# Minibinder design against a DUF6318 family protein

The target is a DUF6318 family protein from Nocardioides.

Target sequence: MRQHLAYAAAGAVVLALAGCGDDPEPQVADPTSTPSSSSSPSKSAAAEKEPWEKKTPEGAMAFSERWVSEFSTAFTTGHTEALKAASQASCATCDSFINLIDDVYKNGGTIEGNPWKLQDPAWSAPNGAAGTVAVTGTMRVPAQTITRTGVPPSTAPPTEQPYIFELEWTRDAWRVSRLLRDSQ

Starting minibinder: MSRREARRALRIFARELRENGMGDEARYLWKRFRKAKSAREFFRKQRPHIRYLLRRYRRRRRRRRR

The two are predicted to dock like this:
Amino acid sequence: MRQHLAYAAAGAVVLALAGCGDDPEPQVADPTSTPSSSSSPSKSAAAEKEPWEKKTPEGAMAFSERWVSEFSTAFTTGHTEALKAASQASCATCDSFINLIDDVYKNGGTIEGNPWKLQDPAWSAPNGAAGTVAVTGTMRVPAQTITRTGVPPSTAPPTEQPYIFELEWTRDAWRVSRLLRDSQ
Amino acid sequence: MSRREARRALRIFARELRENGMGDEARYLWKRFRKAKSAREFFRKQRPHIRYLLRRYRRRRRRRRR
């Protein structure tokens, strides 16, 4: 009986997602701006941490948004040092992005486009491990143009896709340990 | 879906989450539900997260059956 109720509840939530899908695609939007840290200084001797530097659910979500911002900066400048520092070696997707950027700029190319944006981030603890969390969200991927020497520029259209950031807290900082695109 | 119907469904889902070691996730989901202007807005914004929670919940249920 509880299993039937549990399946019904799960099914009802899934149906609600489908049933609520009659809305037009939401306007992309209002980057109601993230609460940028207003580090207005209480002038503290213990330096106040930026939001993404806090070991909290809010910190994890803010860090994921910051990682996307650092990725966007690396994407248009070719400077990947901050992105590398925010990523663990276990993150093969992070490495693929970094290697793509490094390869384009090393060979005299460029990447142009508006910044990527992680929308509506939400926190979860994926496996109960105290030092790891997951942040899900909708990644708004703008149109982007990659130019390489001797190759016609290629432009990808904009998309929105679900992403999952798996984060680990090590050495007093968040780092991305896995980055997954949730295609379903 | 009305807000009342959504609340009923969420109550059941949140209970299942709590019973399977996902109580913090249930609490966070309730926090987002209370802030949402409508059930439609809530589900639109939380769809990727709810899908992720459902997958985790199902995986935890399978482990318990062993």

All structures and binding outcomes described here are computed predictions, and none has been measured.

## 1. R47W+R56Y

With R47W+R56Y, the minibinder is expected to be a weaker binder than the starting design. Both positions are in its third helix, where R47 has no stable contact and R56 rests against target P126. The variant cannot be placed on the target with confidence, so its new contacts are unknown. Trading two flexible, charged side chains for bulky rings may disturb how this helix docks, but either substitution could be responsible. The starting design remains the running best.

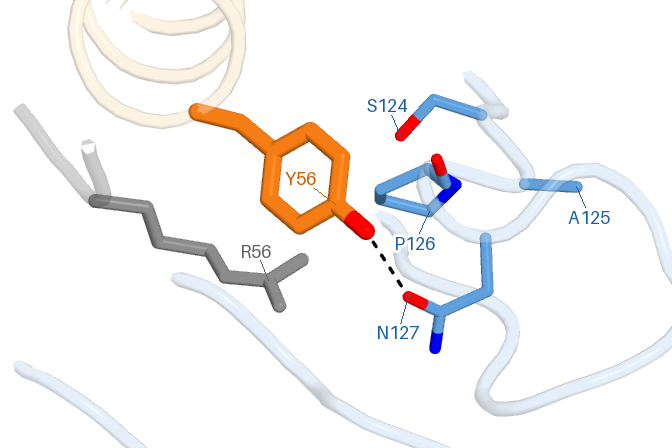
R56Y near target S124, A125, P126 and N127, with the old side chain in gray, the new one in orange and target residues in blue. Throughout, dashed lines are the polar contacts of just the one model drawn; the text follows the consensus of the predictions, so the two can differ.

## 2. E25D+H49N

E25D+H49N is predicted to stabilize the complex. In the binder's second helix, E25 hydrogen-bonds to target S124 and the backbone of A125. The shorter D25 gives up S124, keeps the backbone bond and lies against A125. In the third helix, H49 covers target A122, W123 and S124 and hydrogen-bonds to T136 and the W123 backbone. N49 stays against A122, takes over the hydrogen bond to S124 and bonds to T136 through its own backbone.

The binder also shifts. Its R44 gains a salt bridge with target D120, its P48 meets target G137, and its R60 hydrogen-bonds to target N127, while its D24 leaves target W123. Smaller polar side chains plausibly let the helices settle more closely on the target's strands. Both substitutions enter the running best.

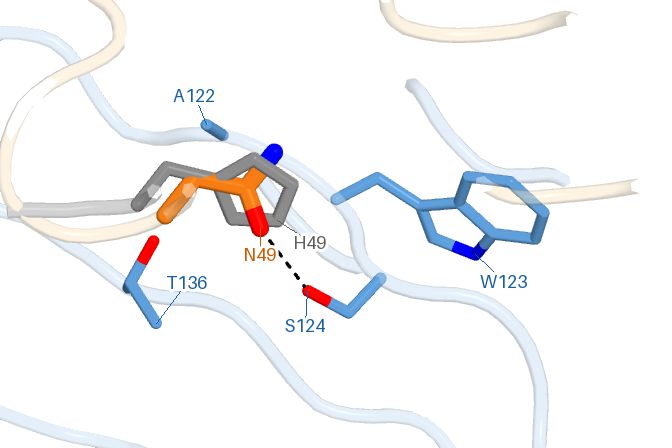
H49N with target A122, W123, S124 and T136.

## 3. K31T+R40I+I50Y

The predicted effect of K31T+R40I+I50Y is negative. Binder K31, in the second helix, loses its salt bridge with target E58. In the third helix, R40 only grazes target G21, D22 and D23, while I50 makes a hydrophobic contact with target L17. None of the replacements holds a contact, and the binder moves, bringing its Y28 against target A122. Losing the charge pair and the aliphatic contact probably outweighs that gain, and the substitutions are dropped.

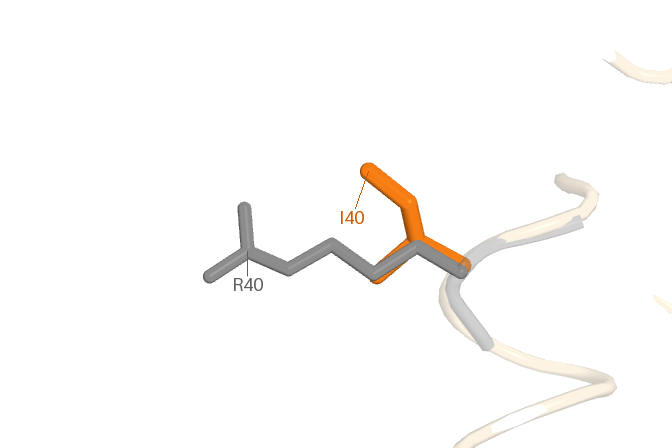
R40I, with the old binder overlaid on the new pose and no target residue near enough to draw.

## 4. A36S+Y57L

A36S+Y57L scores about level with the running best in the prediction. Binder position 36 is in a loop and has no lasting contact as either alanine or serine. Y57, in the third helix, merely brushes target A6, and leucine loses that touch. The pose shifts and binder Y28 again meets target A122, without a net benefit. These peripheral positions appear to tolerate the changes, and the running best stays as it is.

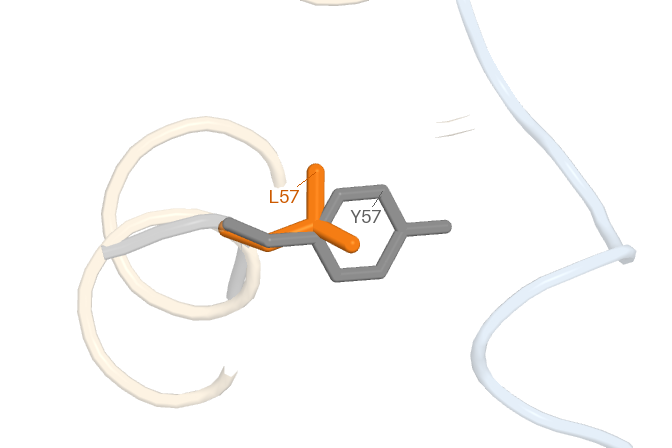
Y57L, with the old binder superimposed on the new pose and no target residue close enough to show.

## 5. D24E+R32K

The design carrying D24E+R32K is expected to be a stronger binder. Both substitutions are in its second helix and preserve charge. E24 lies against target A125 just as D24 does, and position 32 has no persistent contact before or after. Binder Y28 gains a contact with target A122, but it also does so in steps 3 and 4 without an improvement, so the contacts do not explain the result well. The pair is carried forward.

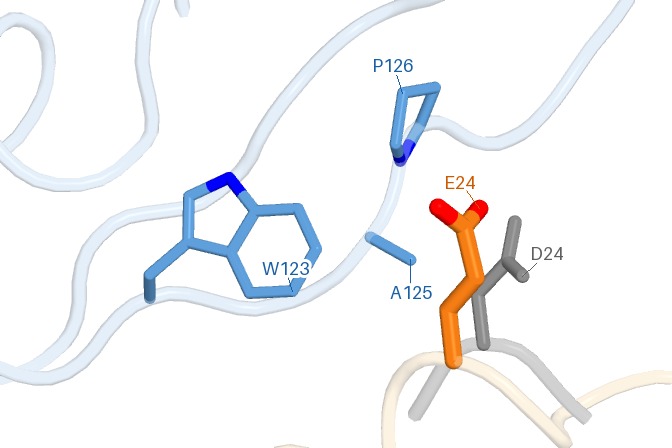
D24E beside target W123, A125 and P126.

## 6. Y28W+R40L+R61Q

Y28W+R40L+R61Q is predicted to destabilize the complex greatly. In the running best, binder Y28 sits against target A122 and W123 and hydrogen-bonds to the W123 backbone. The larger tryptophan still touches W123 and reaches target P57 and M61, but loses A122 and the hydrogen bond. Binder position 40 has no stable contact either way, and Q61 loses the faint contacts of R61 with target Q3 and A6.

As the binder shifts, its R44 and R60 lose their bonds to target D120 and N127, though its K45 picks up D120. The bulkier ring may push the binder out of register, but the other substitutions could contribute. None is kept.

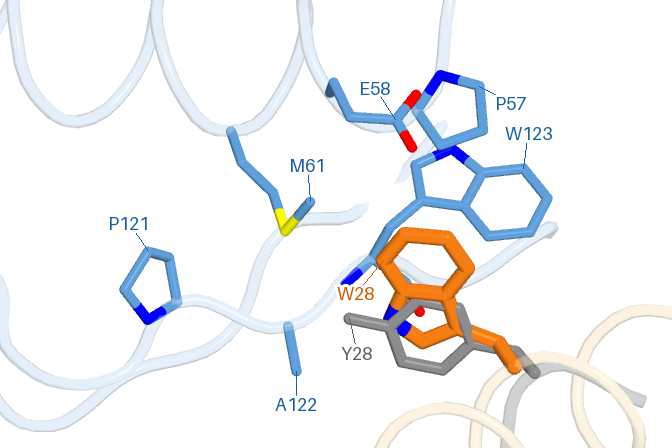
Y28W among target P57, E58, M61, P121, A122 and W123.

## 7. Y28L+R55F+R65Q

In the prediction, Y28L+R55F+R65Q scores far below the running best. No reliable binding mode emerges. Leucine lacks the ring and hydroxyl that binder Y28 offers to target A122 and W123. In the binder's third helix, phenylalanine cannot replace the salt bridge from R55 to target D182, and R65Q alters a residue that touches target Q3. The first two losses are the likelier causes, and the variant is set aside.

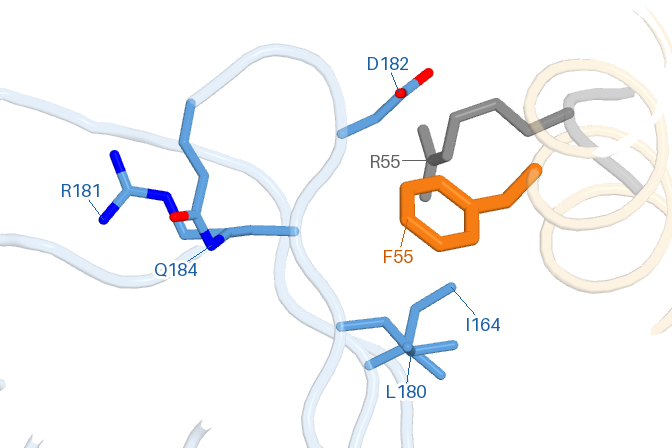
R55F with target I164, L180, R181, D182 and Q184.

## 8. A39M+R51E

A39M+R51E has a large negative predicted effect. Binder position 39, in the third helix, makes no lasting contact as either residue. Further along that helix, R51 forms a salt bridge with target D182, lies against target Q184 and hydrogen-bonds to its backbone. Glutamate loses these interactions and puts a negative charge close to D182, and the pose changes. Replacing attraction with repulsion is the most likely explanation. The running best keeps A39 and R51.

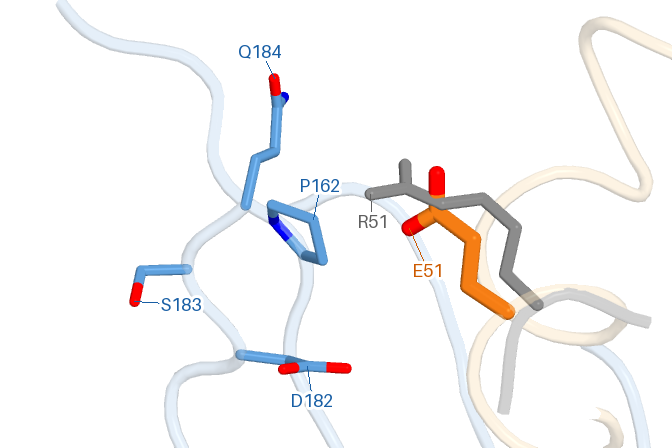
R51E near target P162, D182, S183 and Q184.

## 9. Y28I+R51K

Y28I+R51K is expected to give a much weaker binder. The model finds no convincing placement for it. Isoleucine removes the aromatic ring and hydroxyl that binder position 28 presents to target W123. Lysine keeps the charge at binder position 51, but is shorter than arginine and lacks the guanidinium group suited to engaging target D182 and Q184 together. With Y28 changed as well, this step cannot show whether lysine alone would serve. Neither substitution is retained.

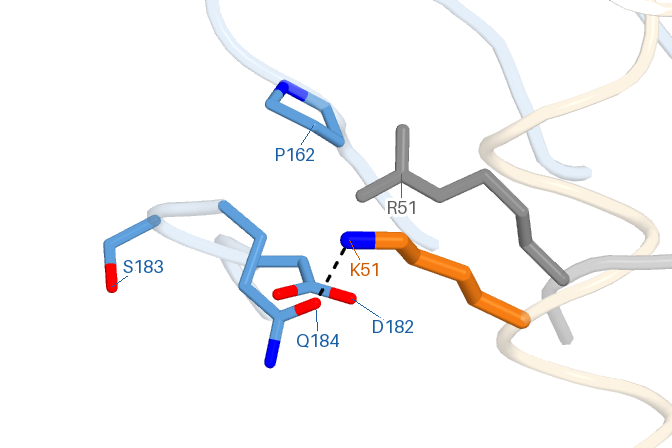
R51K alongside target P162, D182, S183 and Q184.

## 10. N49L+Y52F+R56A

A large destabilization of the complex is predicted for N49L+Y52F+R56A. The docking becomes uncertain after these changes along one face of the binder's third helix. Leucine puts a nonpolar group where N49 meets target A122 and T136. Phenylalanine removes the hydroxyl from Y52, which lies across target S124, A134, T136 and I164. Alanine cuts back R56, which now rests against target N127. This partly polar surface may need polar partners, although the individual effects cannot be separated. The running best is unchanged.

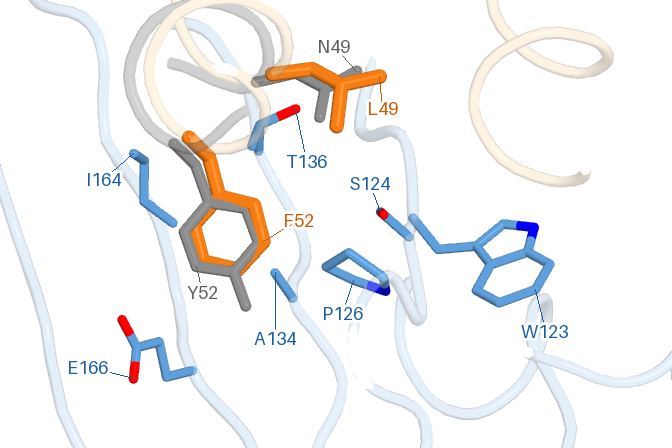
Y52F and N49L with target W123, S124, P126, A134, T136, I164 and E166.

## 11. R51N+R55Y

The modelled complex with R51N+R55Y scores far below the running best. Binder R51 and R55, one helical turn apart, both form salt bridges with target D182, and R51 also holds target Q184. Neither neutral replacement keeps a stable contact, and the binder shifts. Together with step 8, this suggests that positive charge facing D182 anchors the interface. Both arginines stay.

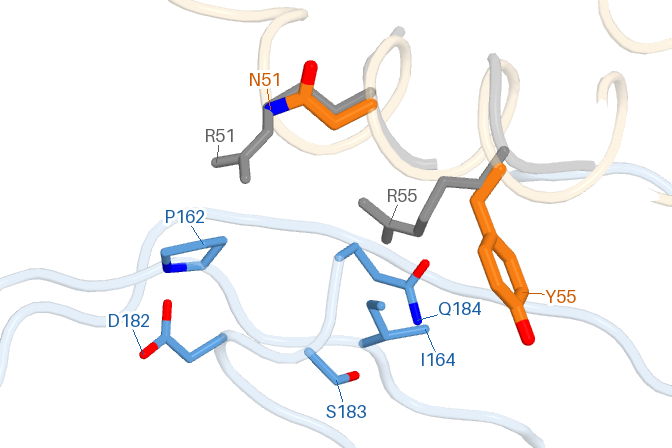
R51N and R55Y near target P162, I164, D182, S183 and Q184.

## 12. N49E+R55Q

For N49E+R55Q, the predicted effect is strongly negative. The binder has no dependable position on the target. Glutamate brings extra length and a charge to the place where binder N49 fits against target A122 and T136. Glutamine at binder position 55 can form hydrogen bonds, but cannot reproduce the salt bridge with target D182. Either change could account for the loss, and both are discarded.

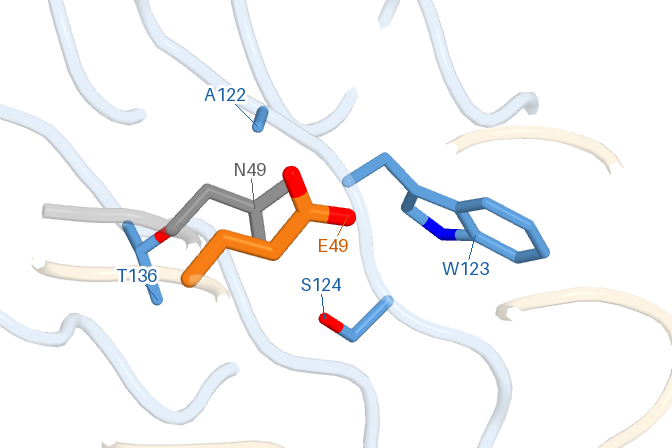
N49E next to target A122, W123, S124 and T136.

## 13. E16Y+Y28V+R56S

E16Y+Y28V+R56S is expected to make the design a far weaker binder. Its placement on the target is again unresolved. E16, in the binder's first helix, only skims target A9. Valine and serine are much smaller than binder Y28 and R56, and would probably fall short of target W123 and N127, respectively. Valine is also a poor helix former. The running best carries on without these substitutions.

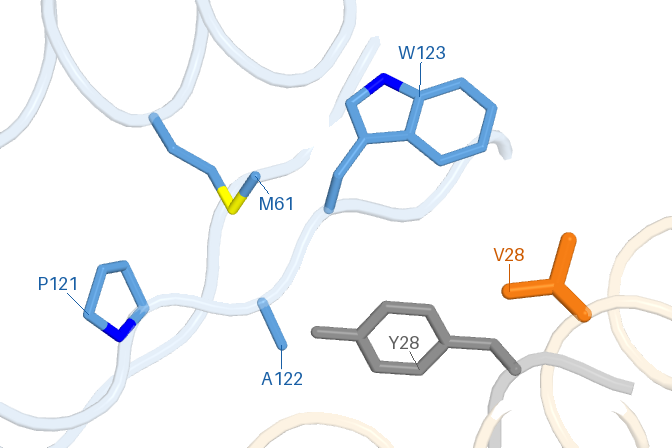
Y28V with target M61, P121, A122 and W123.

## 14. R3Y+W30E+P48I

R3Y+W30E+P48I is predicted to make the complex more stable. Binder positions 3 and 30, in the first and second helices, have no lasting target contact before or after. In the third helix, P48 touches target G137 and P162, and isoleucine extends this contact to T136 and T138. Its branched hydrophobic side chain covers more of the strand surface, and removing proline restores a backbone NH within the helix. P48I is therefore the likeliest contributor, though it is not tested alone.

The pose adjusts so that binder N49 hydrogen-bonds to the backbone of target W123. Binder Y28 loses its own bond to that backbone and trades target A122 for P57. All three substitutions join the running best.

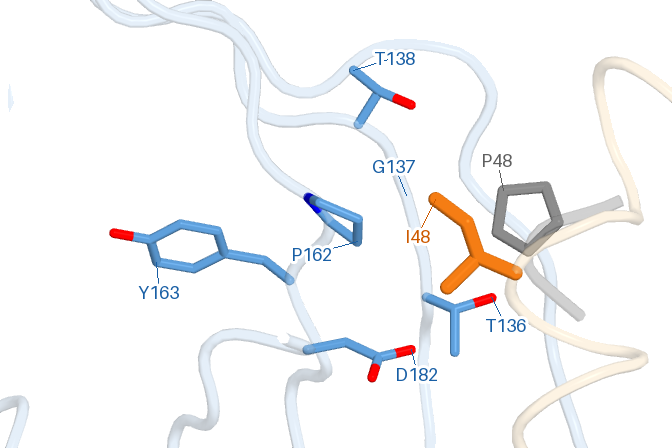
P48I with target T136, G137, T138, P162, Y163 and D182.

## 15. R27D+K35E+R65Y

By prediction, R27D+K35E+R65Y scores above the running best. Binder positions 27 and 35 are in the second helix and 65 is at the end of the third. None has a stable target contact before or after, so direct contacts do not explain the gain. The substitutions remove some of the binder's large excess of positive charge, which might ease repulsion within its own fold. They are carried forward.

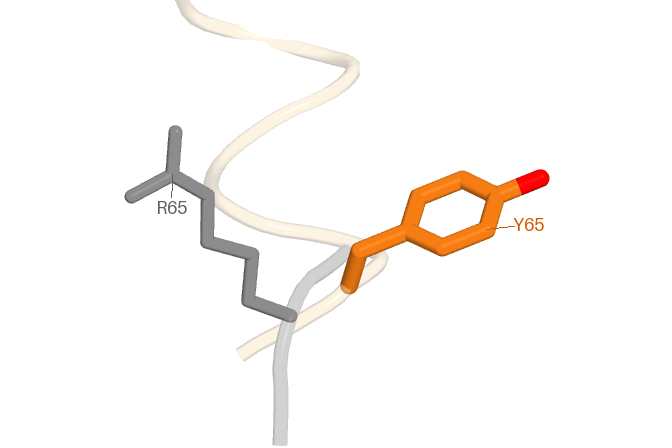
R65Y, with no target residue near enough to be drawn.

## Best design

The overall best is the design from step 15, which combines the substitutions of steps 2, 5, 14 and 15. It is expected to be a much stronger binder than the starting design, and its interface is modelled with confidence.

Final minibinder: MSYREARRALRIFARELRENGMGEDADYLEKKFREAKSAREFFRKQRINIRYLLRRYRRRRRRRYR

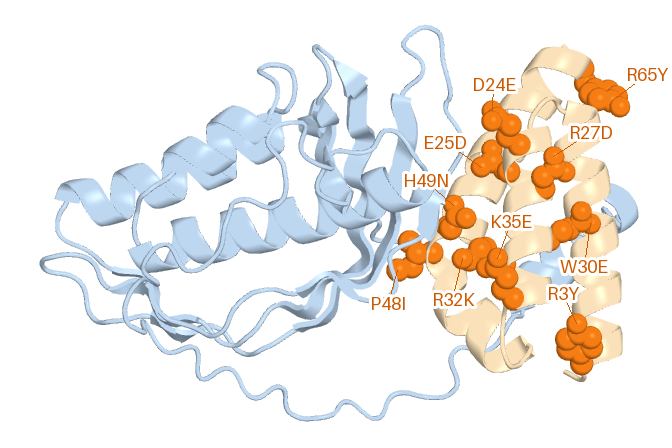
The whole final complex, with the target in pale blue, the binder in pale orange and side chains that differ from the start as orange spheres.

## What the predictions favor for this target

The binder's third helix carries most of the modelled interface. The predictions favor arginines at 51 and 55 facing target D182, a hydrophobic isoleucine at 48 over target T136 to T138 and P162, and a small, neutral asparagine at 49 bonding to target W123 and S124. Binder Y52 covers target S124, A134, T136 and I164. At the edges, binder R44 pairs with target D120, and binder R56 and R60 hydrogen-bond to target N127.

In the second helix, the predictions favor tyrosine at 28 against target P57 and W123, with E24 and D25 beside target A125. Nonpolar binder residues I12, F13, F43, I50 and L54 cover the target's alanine- and valine-rich stretch from A9 to A16.

The predictions argue against an acidic residue facing D182, neutral replacements for binder R51 or R55, leucine or glutamate at 49, and replacing Y28 or R56. Each of these appears only alongside other substitutions, so the evidence is firmest where several variants agree, at binder positions 28, 51, 55 and 56.